Student: What is the target, and where does the binder sit?

Tutor: It is holo-[acyl-carrier-protein] synthase from Actinomycetota. The site spans helices, a strand and loops, mixing hydrophobic side chains with arginines. The structures and binding effects are all predictions, not measurements, and may be mistaken.

Student: The target sequence is: MSAIGLDLLEIDRLERALERRPRLAQRLFTDAERAYAASKARPAQHLAARFCAKEAVAKALRLQAWSWQDIEVVGGPDGARVVLRGGLAGLGADVDVSLTHSRGMAGAVALVR

The starting nanobody is: EVQLVESGGGLVQPGGSLRLSCAASGFTISSYAMSWVRQAPGKGLEWIGVIAAVGGLDYNPSLKSLVTISRDNSKNTLYLQMNSLRAEDTATYYCARDDSPLGIEPIEGLDIWGQGTTVTVSS

Predicted starting complex, target first:
Amino acid sequence: MSAIGLDLLEIDRLERALERRPRLAQRLFTDAERAYAASKARPAQHLAARFCAKEAVAKALRLQAWSWQDIEVVGGPDGARVVLRGGLAGLGADVDVSLTHSRGMAGAVALVR
Amino acid sequence: EVQLVESGGGLVQPGGSLRLSCAASGFTISSYAMSWVRQAPGKGLEWIGVIAAVGGLDYNPSLKSLVTISRDNSKNTLYLQMNSLRAEDTATYYCARDDSPLGIEPIEGLDIWGQGTTVTVSS
Repeated sequence: MSAIGLDLLEIDRLERALERRPRLAQRLFTDAERAYAASKARPAQHLAARFCAKEAVAKALRLQAWSWQDIEVVGGPDGARVVLRGGLAGLGADVDVSLTHSRGMAGAVALVR
Repeated sequence: EVQLVESGGGLVQPGGSLRLSCAASGFTISSYAMSWVRQAPGKGLEWIGVIAAVGGLDYNPSLKSLVTISRDNSKNTLYLQMNSLRAEDTATYYCARDDSPLGIEPIEGLDIWGQGTTVTVSS
């Protein structure tokens, strides 16, 4: 069974998509996630890392279909955790994440405990 | 020879339900984001929603309560479940493959389209 997920993303790819489609951020990220990123000097890298975290979690849990709002990343890079909501809340899964960004890349790893 | 073929359209009464299918050939649907789009007679394209390669779903907010997108990777097939249909849902429904950088942009990233299947909601 897969228990690990990994995702990488060029920060500029997300940033250009969000600039082109302003409401996309509201669809992909919770209010709390956007507020966290907006509090940082460079919001795009924090949003990109959260995008990667959601995809990494989905890979680790082998999800077939899920809502971007149902995987919420809470906290910052050193203390980030995942809250599963909506249709995912009933899984009872416990998932650790670690998020990072360096230069033009963001990434995340997810581990199902 | 990448191809998408929609099926399952037809006449349905108001309040009814319908499940559309989109069979893909020439590529693996789980490697791409896949979208549903509709066009009512005399109207422009209206994006319904997308399922990303890794399974992440995003819907047009005005349609979210009416539709569910799913896929069966073993059959290389995308589905659109529609419920509580109304006359205004009468349209041609298309599935399309998204080749945009993030694979979640509503219409502009769609590179391969099916020919569509027509749904008519009428008494």

Numbering each chain sequentially, how do they meet?

Tutor: In the binder's CDR2 loop, Val54, Gly55 and Leu57 make backbone hydrogen bonds with target Trp66, and Asp58 pairs with target Arg27. In CDR3, Leu102 and Ile104 supply hydrophobic contacts, and Glu108 pairs with target Arg20.

Student: The first trial combines p.Gly56Ser and p.Leu57Phe in CDR2. Gly56 grazes target Trp66 and Trp68, while Leu57 rests against target Ala65 and Trp66. What happens?

Tutor: Predicted binding is greatly reduced, and no reliable pose emerges. Either mutation could be responsible.

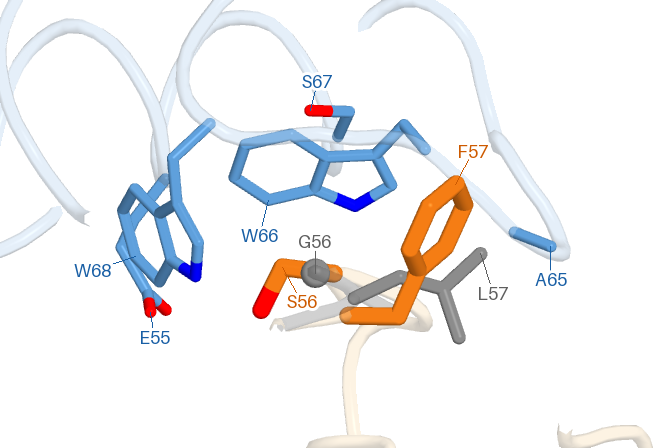
Mutations p.Gly56Ser and p.Leu57Phe near target Ala65, Trp66 and Trp68, with old side chains gray, new ones orange and target residues blue. Dashes in these pictures mark polar contacts in a single prediction; some don't hold up in repeat predictions, and the text doesn't count them.

Student: What about p.Gly56Ile alone, beside those tryptophans?

Tutor: It is a far poorer predicted binder, with no dependable placement. A branched side chain probably crowds the neighboring backbone hydrogen bonds.

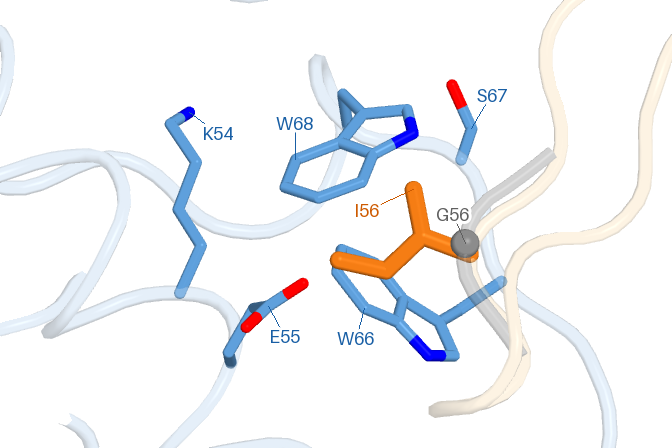
Mutation p.Gly56Ile, overlaid on the earlier pose near target Trp66 and Trp68.

Student: And p.Leu57Thr, changing the side chain that lies against target Ala65 and Trp66?

Tutor: Predicted binding is reduced. Threonine keeps the backbone pairing and adds a hydrogen bond to the backbone of target Trp66, but leucine's packing disappears. The polar contact seems not to repay that loss.

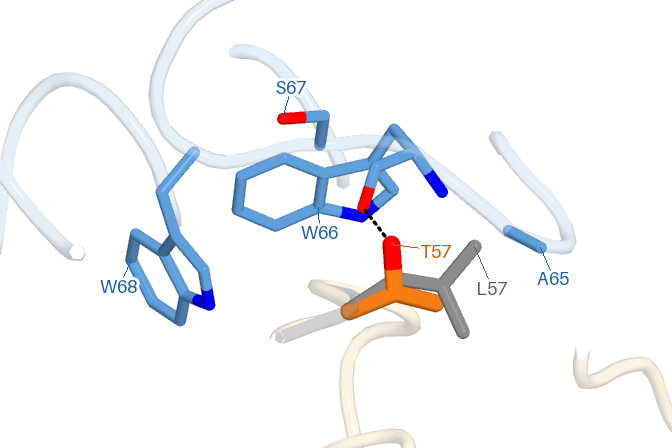
Mutation p.Leu57Thr beside target Ala65 and Trp66.

Student: Next, p.Leu57Arg comes with p.Asp58Tyr, altering that leucine and the aspartate that forms a salt bridge with target Arg27.

Tutor: The pair gives a much poorer predicted binder whose position is uncertain. Removing both a hydrophobic contact and a charge pair could explain it, but their effects cannot be separated.

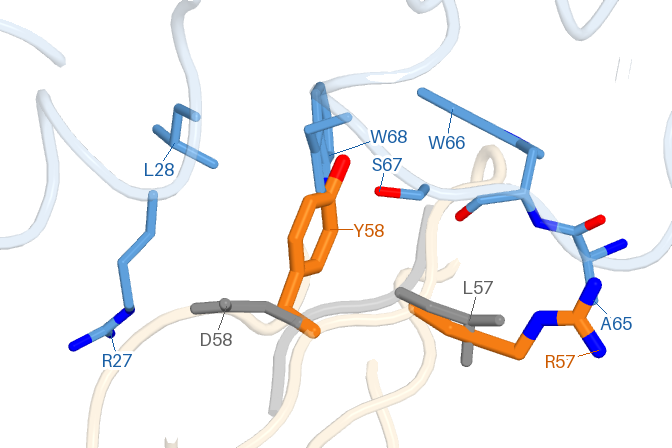
Mutations p.Leu57Arg and p.Asp58Tyr, overlaid on the earlier pose near target Arg27, Ala65 and Trp66.

Student: How do p.Gly56Ala and p.Leu57Thr fare together, along the target's Trp66 loop?

Tutor: Predicted binding is sharply reduced, without a trustworthy pose. Threonine alone costs less, which suggests that even a methyl group at binder position 56 is unwelcome. The starting sequence remains the working design.

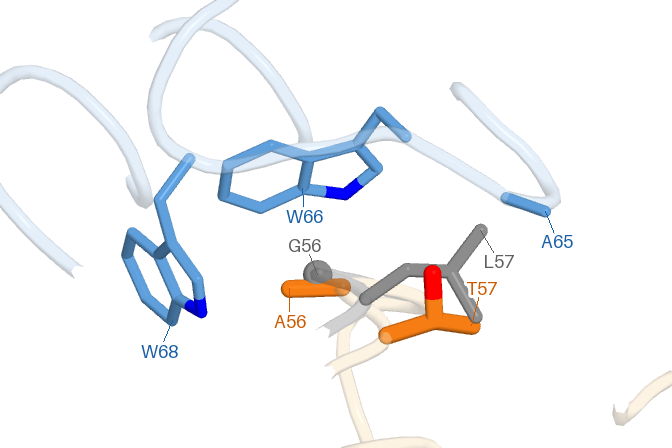
Mutations p.Gly56Ala and p.Leu57Thr near target Ala65, Trp66 and Trp68.

Student: Ala52 in CDR2 only just reaches target Trp68. What does p.Ala52Phe do?

Tutor: Predicted binding is improved, and this becomes the working design. Phe52 sits against target Trp68, its ring probably filling space that alanine leaves empty. The gain comes even though binder Ile104 loses its packing against target Leu28 and Phe51.

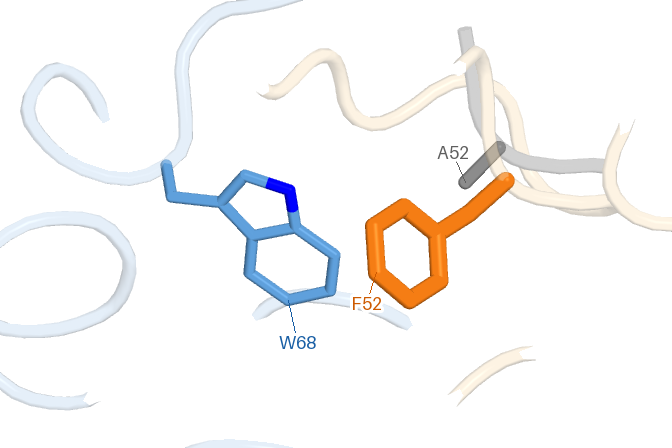
Mutation p.Ala52Phe beside target Trp68.

Student: On that background, what of p.Gly56Met, at the glycine skimming target Trp66 and Trp68?

Tutor: It is a far poorer predicted binder and cannot be placed reliably. A flexible side chain fares as badly as a branched one, so the position may need glycine's small size or its unusual backbone angles.

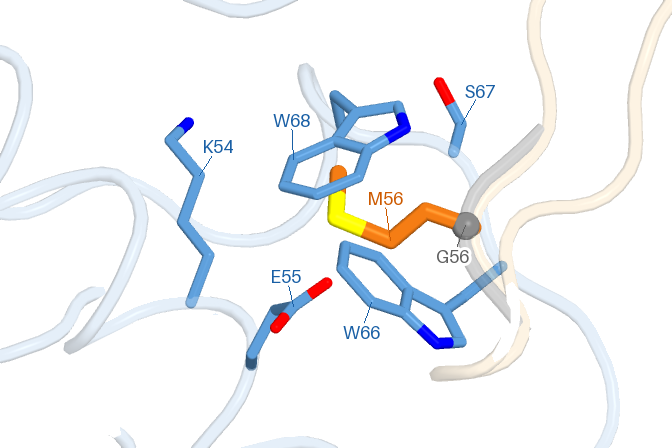
Mutation p.Gly56Met, overlaid on the earlier pose near target Trp66 and Trp68.

Student: In CDR3, Ile104 now only brushes target Arg20 and Arg21. What follows from p.Ile104Leu?

Tutor: A better predicted binder, which is carried forward. Leu104 nestles against target Leu14 and Ala17 and makes a backbone hydrogen bond with target Arg21. Elsewhere, binder Pro61 meets target Arg27, and binder Ser100 hydrogen-bonds to target Arg13, while binder Pro101 stops packing against that arginine. Moving the branch point outward probably lets the same hydrophobic bulk fit the helix better.

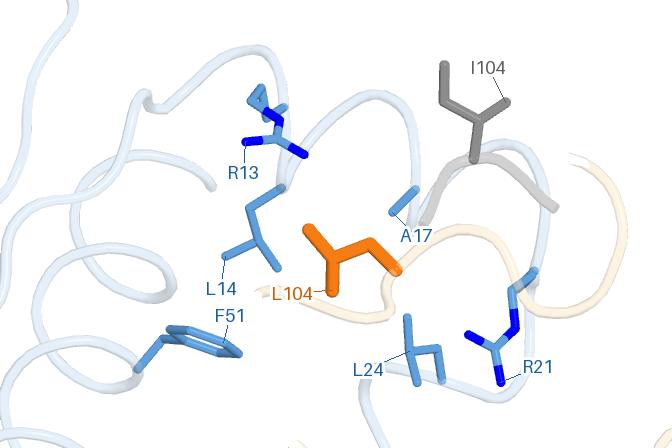
Mutation p.Ile104Leu near target Leu14, Ala17 and Arg21, with the old binder overlaid on the new pose.

Student: Binder Asp58 now forms salt bridges with target Arg21 and Arg27. How does p.Asp58Trp compare?

Tutor: Predicted binding is greatly reduced, and the pose is unresolved. Tryptophan offers more surface but no negative charge, which these arginines probably favor.

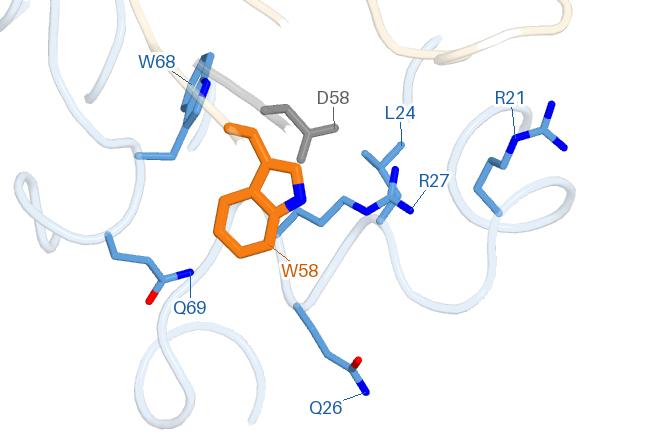
Mutation p.Asp58Trp near target Arg21, Leu24 and Arg27.

Student: Then p.Leu57Thr returns. In this working design, Leu57 has backbone hydrogen bonds with target Trp66 and Trp68.

Tutor: Here it makes a much poorer predicted binder. Thr57 again keeps the backbone pairing and adds a bond to target Trp66, but the bond to target Trp68 is absent. That may contribute, though the contacts do not clearly explain the larger penalty.

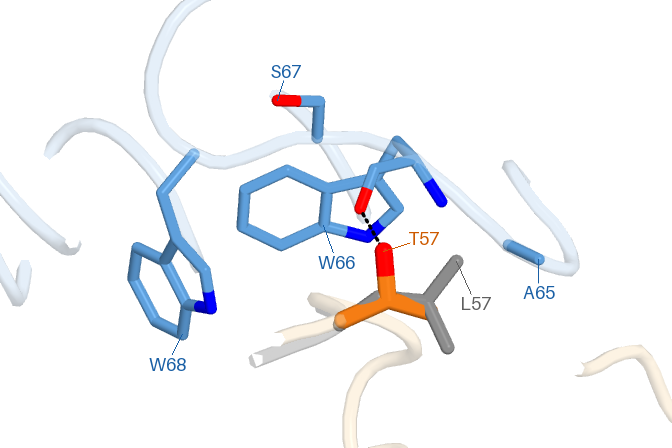
Mutation p.Leu57Thr near target Trp66 and Trp68.

Student: What about p.Asp58Ser, at the aspartate bridging target Arg21 and Arg27?

Tutor: Predicted binding is strongly reduced, leaving no credible pose. Since a small neutral residue suffers like a large one, lost charge is a likelier cause than crowding.

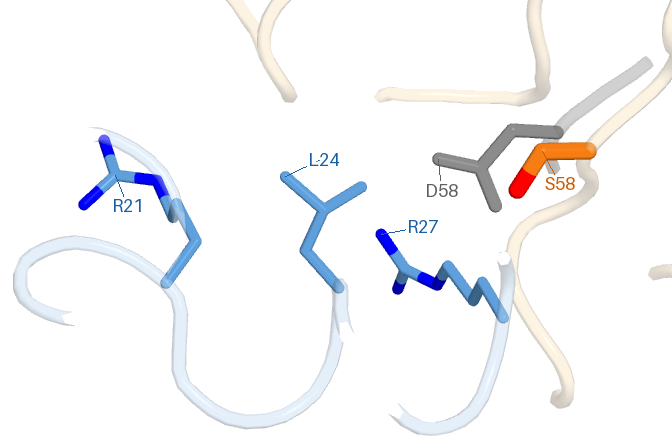
Mutation p.Asp58Ser near target Arg21 and Arg27.

Student: Pro106 in CDR3 leans on target Arg21. What does p.Pro106Gly bring?

Tutor: Improved predicted binding, so it joins the working design. Gly106 hardly contacts target Arg21, and binder Asp58 loses its salt bridge to that residue. The contacts do not explain the gain; perhaps removing proline's constraint lets the loop settle more comfortably.

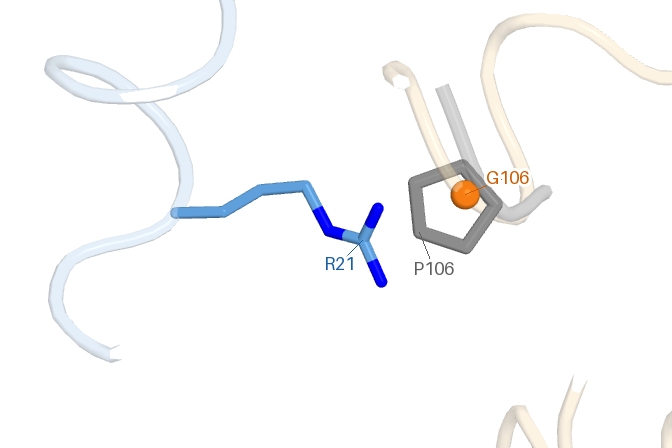
Mutation p.Pro106Gly beside target Arg21.

Student: Also in CDR3, p.Glu105Asp is paired with p.Glu108Asp. Glu105 lightly touches target Arg13, Arg20 and Arg21, while Glu108 now has no consistent partner.

Tutor: This is a better predicted binder, and both mutations are kept. Asp105 forms a salt bridge with target Arg13, while Asp108 remains without a lasting contact. Binder Ser100 loses its hydrogen bond to that arginine, and binder Leu102 its packing there. The shorter acid at 105 may position its charge better, but neither mutation is tested alone.

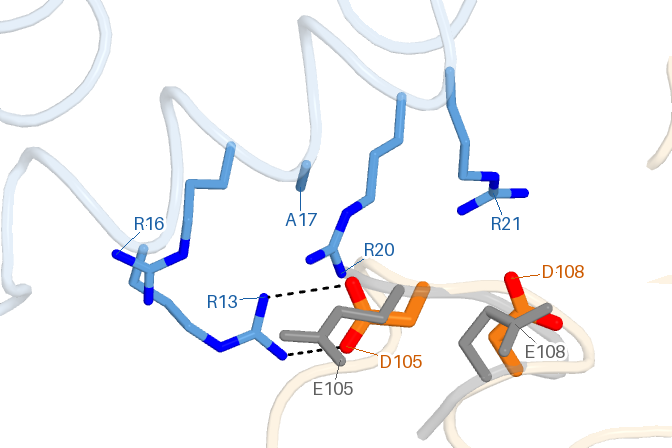
Mutations p.Glu105Asp and p.Glu108Asp with target Arg13, Arg20 and Arg21.

Student: Binder Asp58 still lies against target Arg27 and pairs with its charge. What happens with p.Asp58Gln?

Tutor: Predicted binding is greatly reduced, with no convincing placement. An amide can hydrogen-bond but cannot form a salt bridge, again pointing to a need for negative charge.

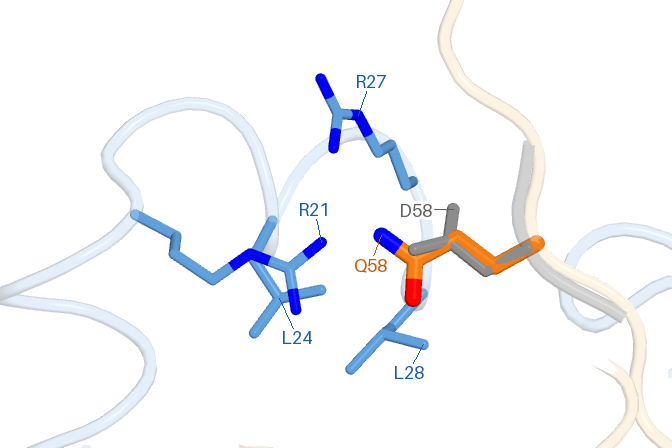
Mutation p.Asp58Gln near target Arg21 and Arg27.

Student: And p.Leu57Ile, with the leucine currently against target Ala65 and Trp66?

Tutor: Predicted binding is essentially unchanged, so the working design keeps leucine. Ile57 retains the packing against target Ala65 and the backbone pairing with target Trp66. A similar aliphatic side chain apparently serves where threonine falls short.

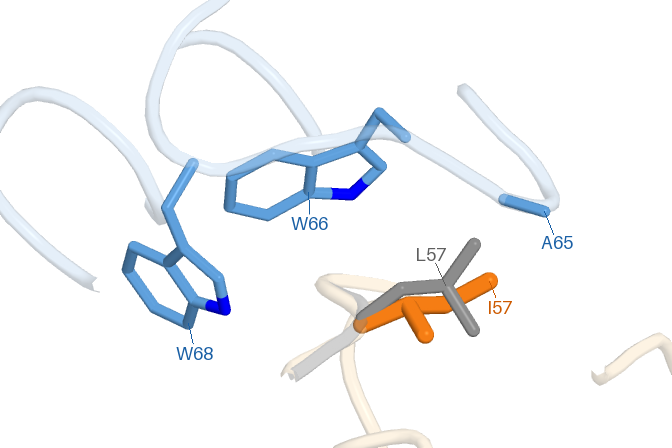
Mutation p.Leu57Ile beside target Ala65 and Trp66.

Student: Binder Phe52 now contacts target Phe51 and Trp68. How does p.Phe52Met fare?

Tutor: It is a poorer predicted binder, so phenylalanine stays. Met52 keeps the contact with target Trp68 but not Phe51. Binder Trp47, Ile51 and Asn73 gain contacts with target Arg21, Ala65 and Gln64, respectively. However, binder Leu102 leaves target Phe51, and binder Leu104 and Asp105 lose their hold on target Arg13. The ring probably fits this aromatic patch better and may help keep CDR3 seated.

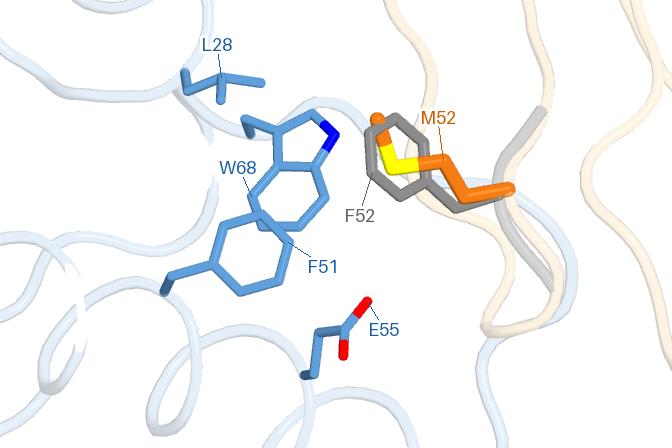
Mutation p.Phe52Met near target Phe51 and Trp68.

Student: Which design is best overall?

Tutor: The one carrying p.Ala52Phe, p.Ile104Leu, p.Glu105Asp, p.Pro106Gly and p.Glu108Asp. It is a far better predicted binder than the start, with a confidently modelled interface.

Its sequence is: EVQLVESGGGLVQPGGSLRLSCAASGFTISSYAMSWVRQAPGKGLEWIGVIFAVGGLDYNPSLKSLVTISRDNSKNTLYLQMNSLRAEDTATYYCARDDSPLGLDGIDGLDIWGQGTTVTVSS

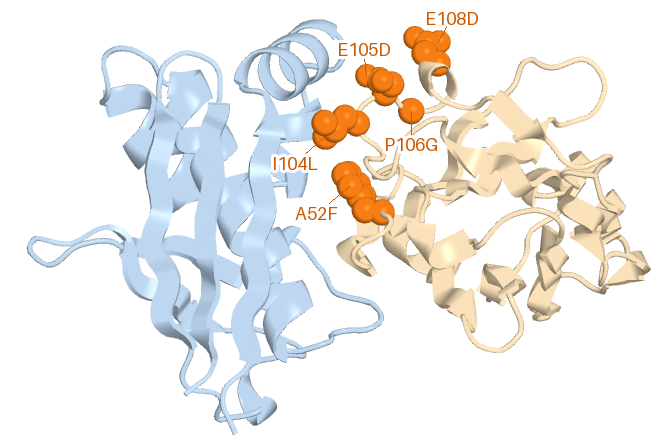
The whole final complex, with the target pale blue, the binder pale orange and side chains that differ from the start as orange spheres.

Student: So what does this target want from a binder?

Tutor: In CDR2, the predictions favor backbone hydrogen bonds from Val54, Gly55 and Leu57 to target Trp66, with glycine at 56 and leucine or isoleucine at 57. They also favor an aromatic ring at 52 against target Phe51 and Trp68, and aspartate at 58 facing target Arg27, which framework Pro61 also touches.

In CDR3, the favored design puts Leu102 against target Phe51 and Leu104 against target Arg13, Leu14 and Ala17. It has glycine at 106 and aspartates at 105 and 108, the former pairing with target Arg13. The predictions argue against adding a side chain at binder position 56, putting threonine at 57, removing the charge at 58 or giving up the ring at 52.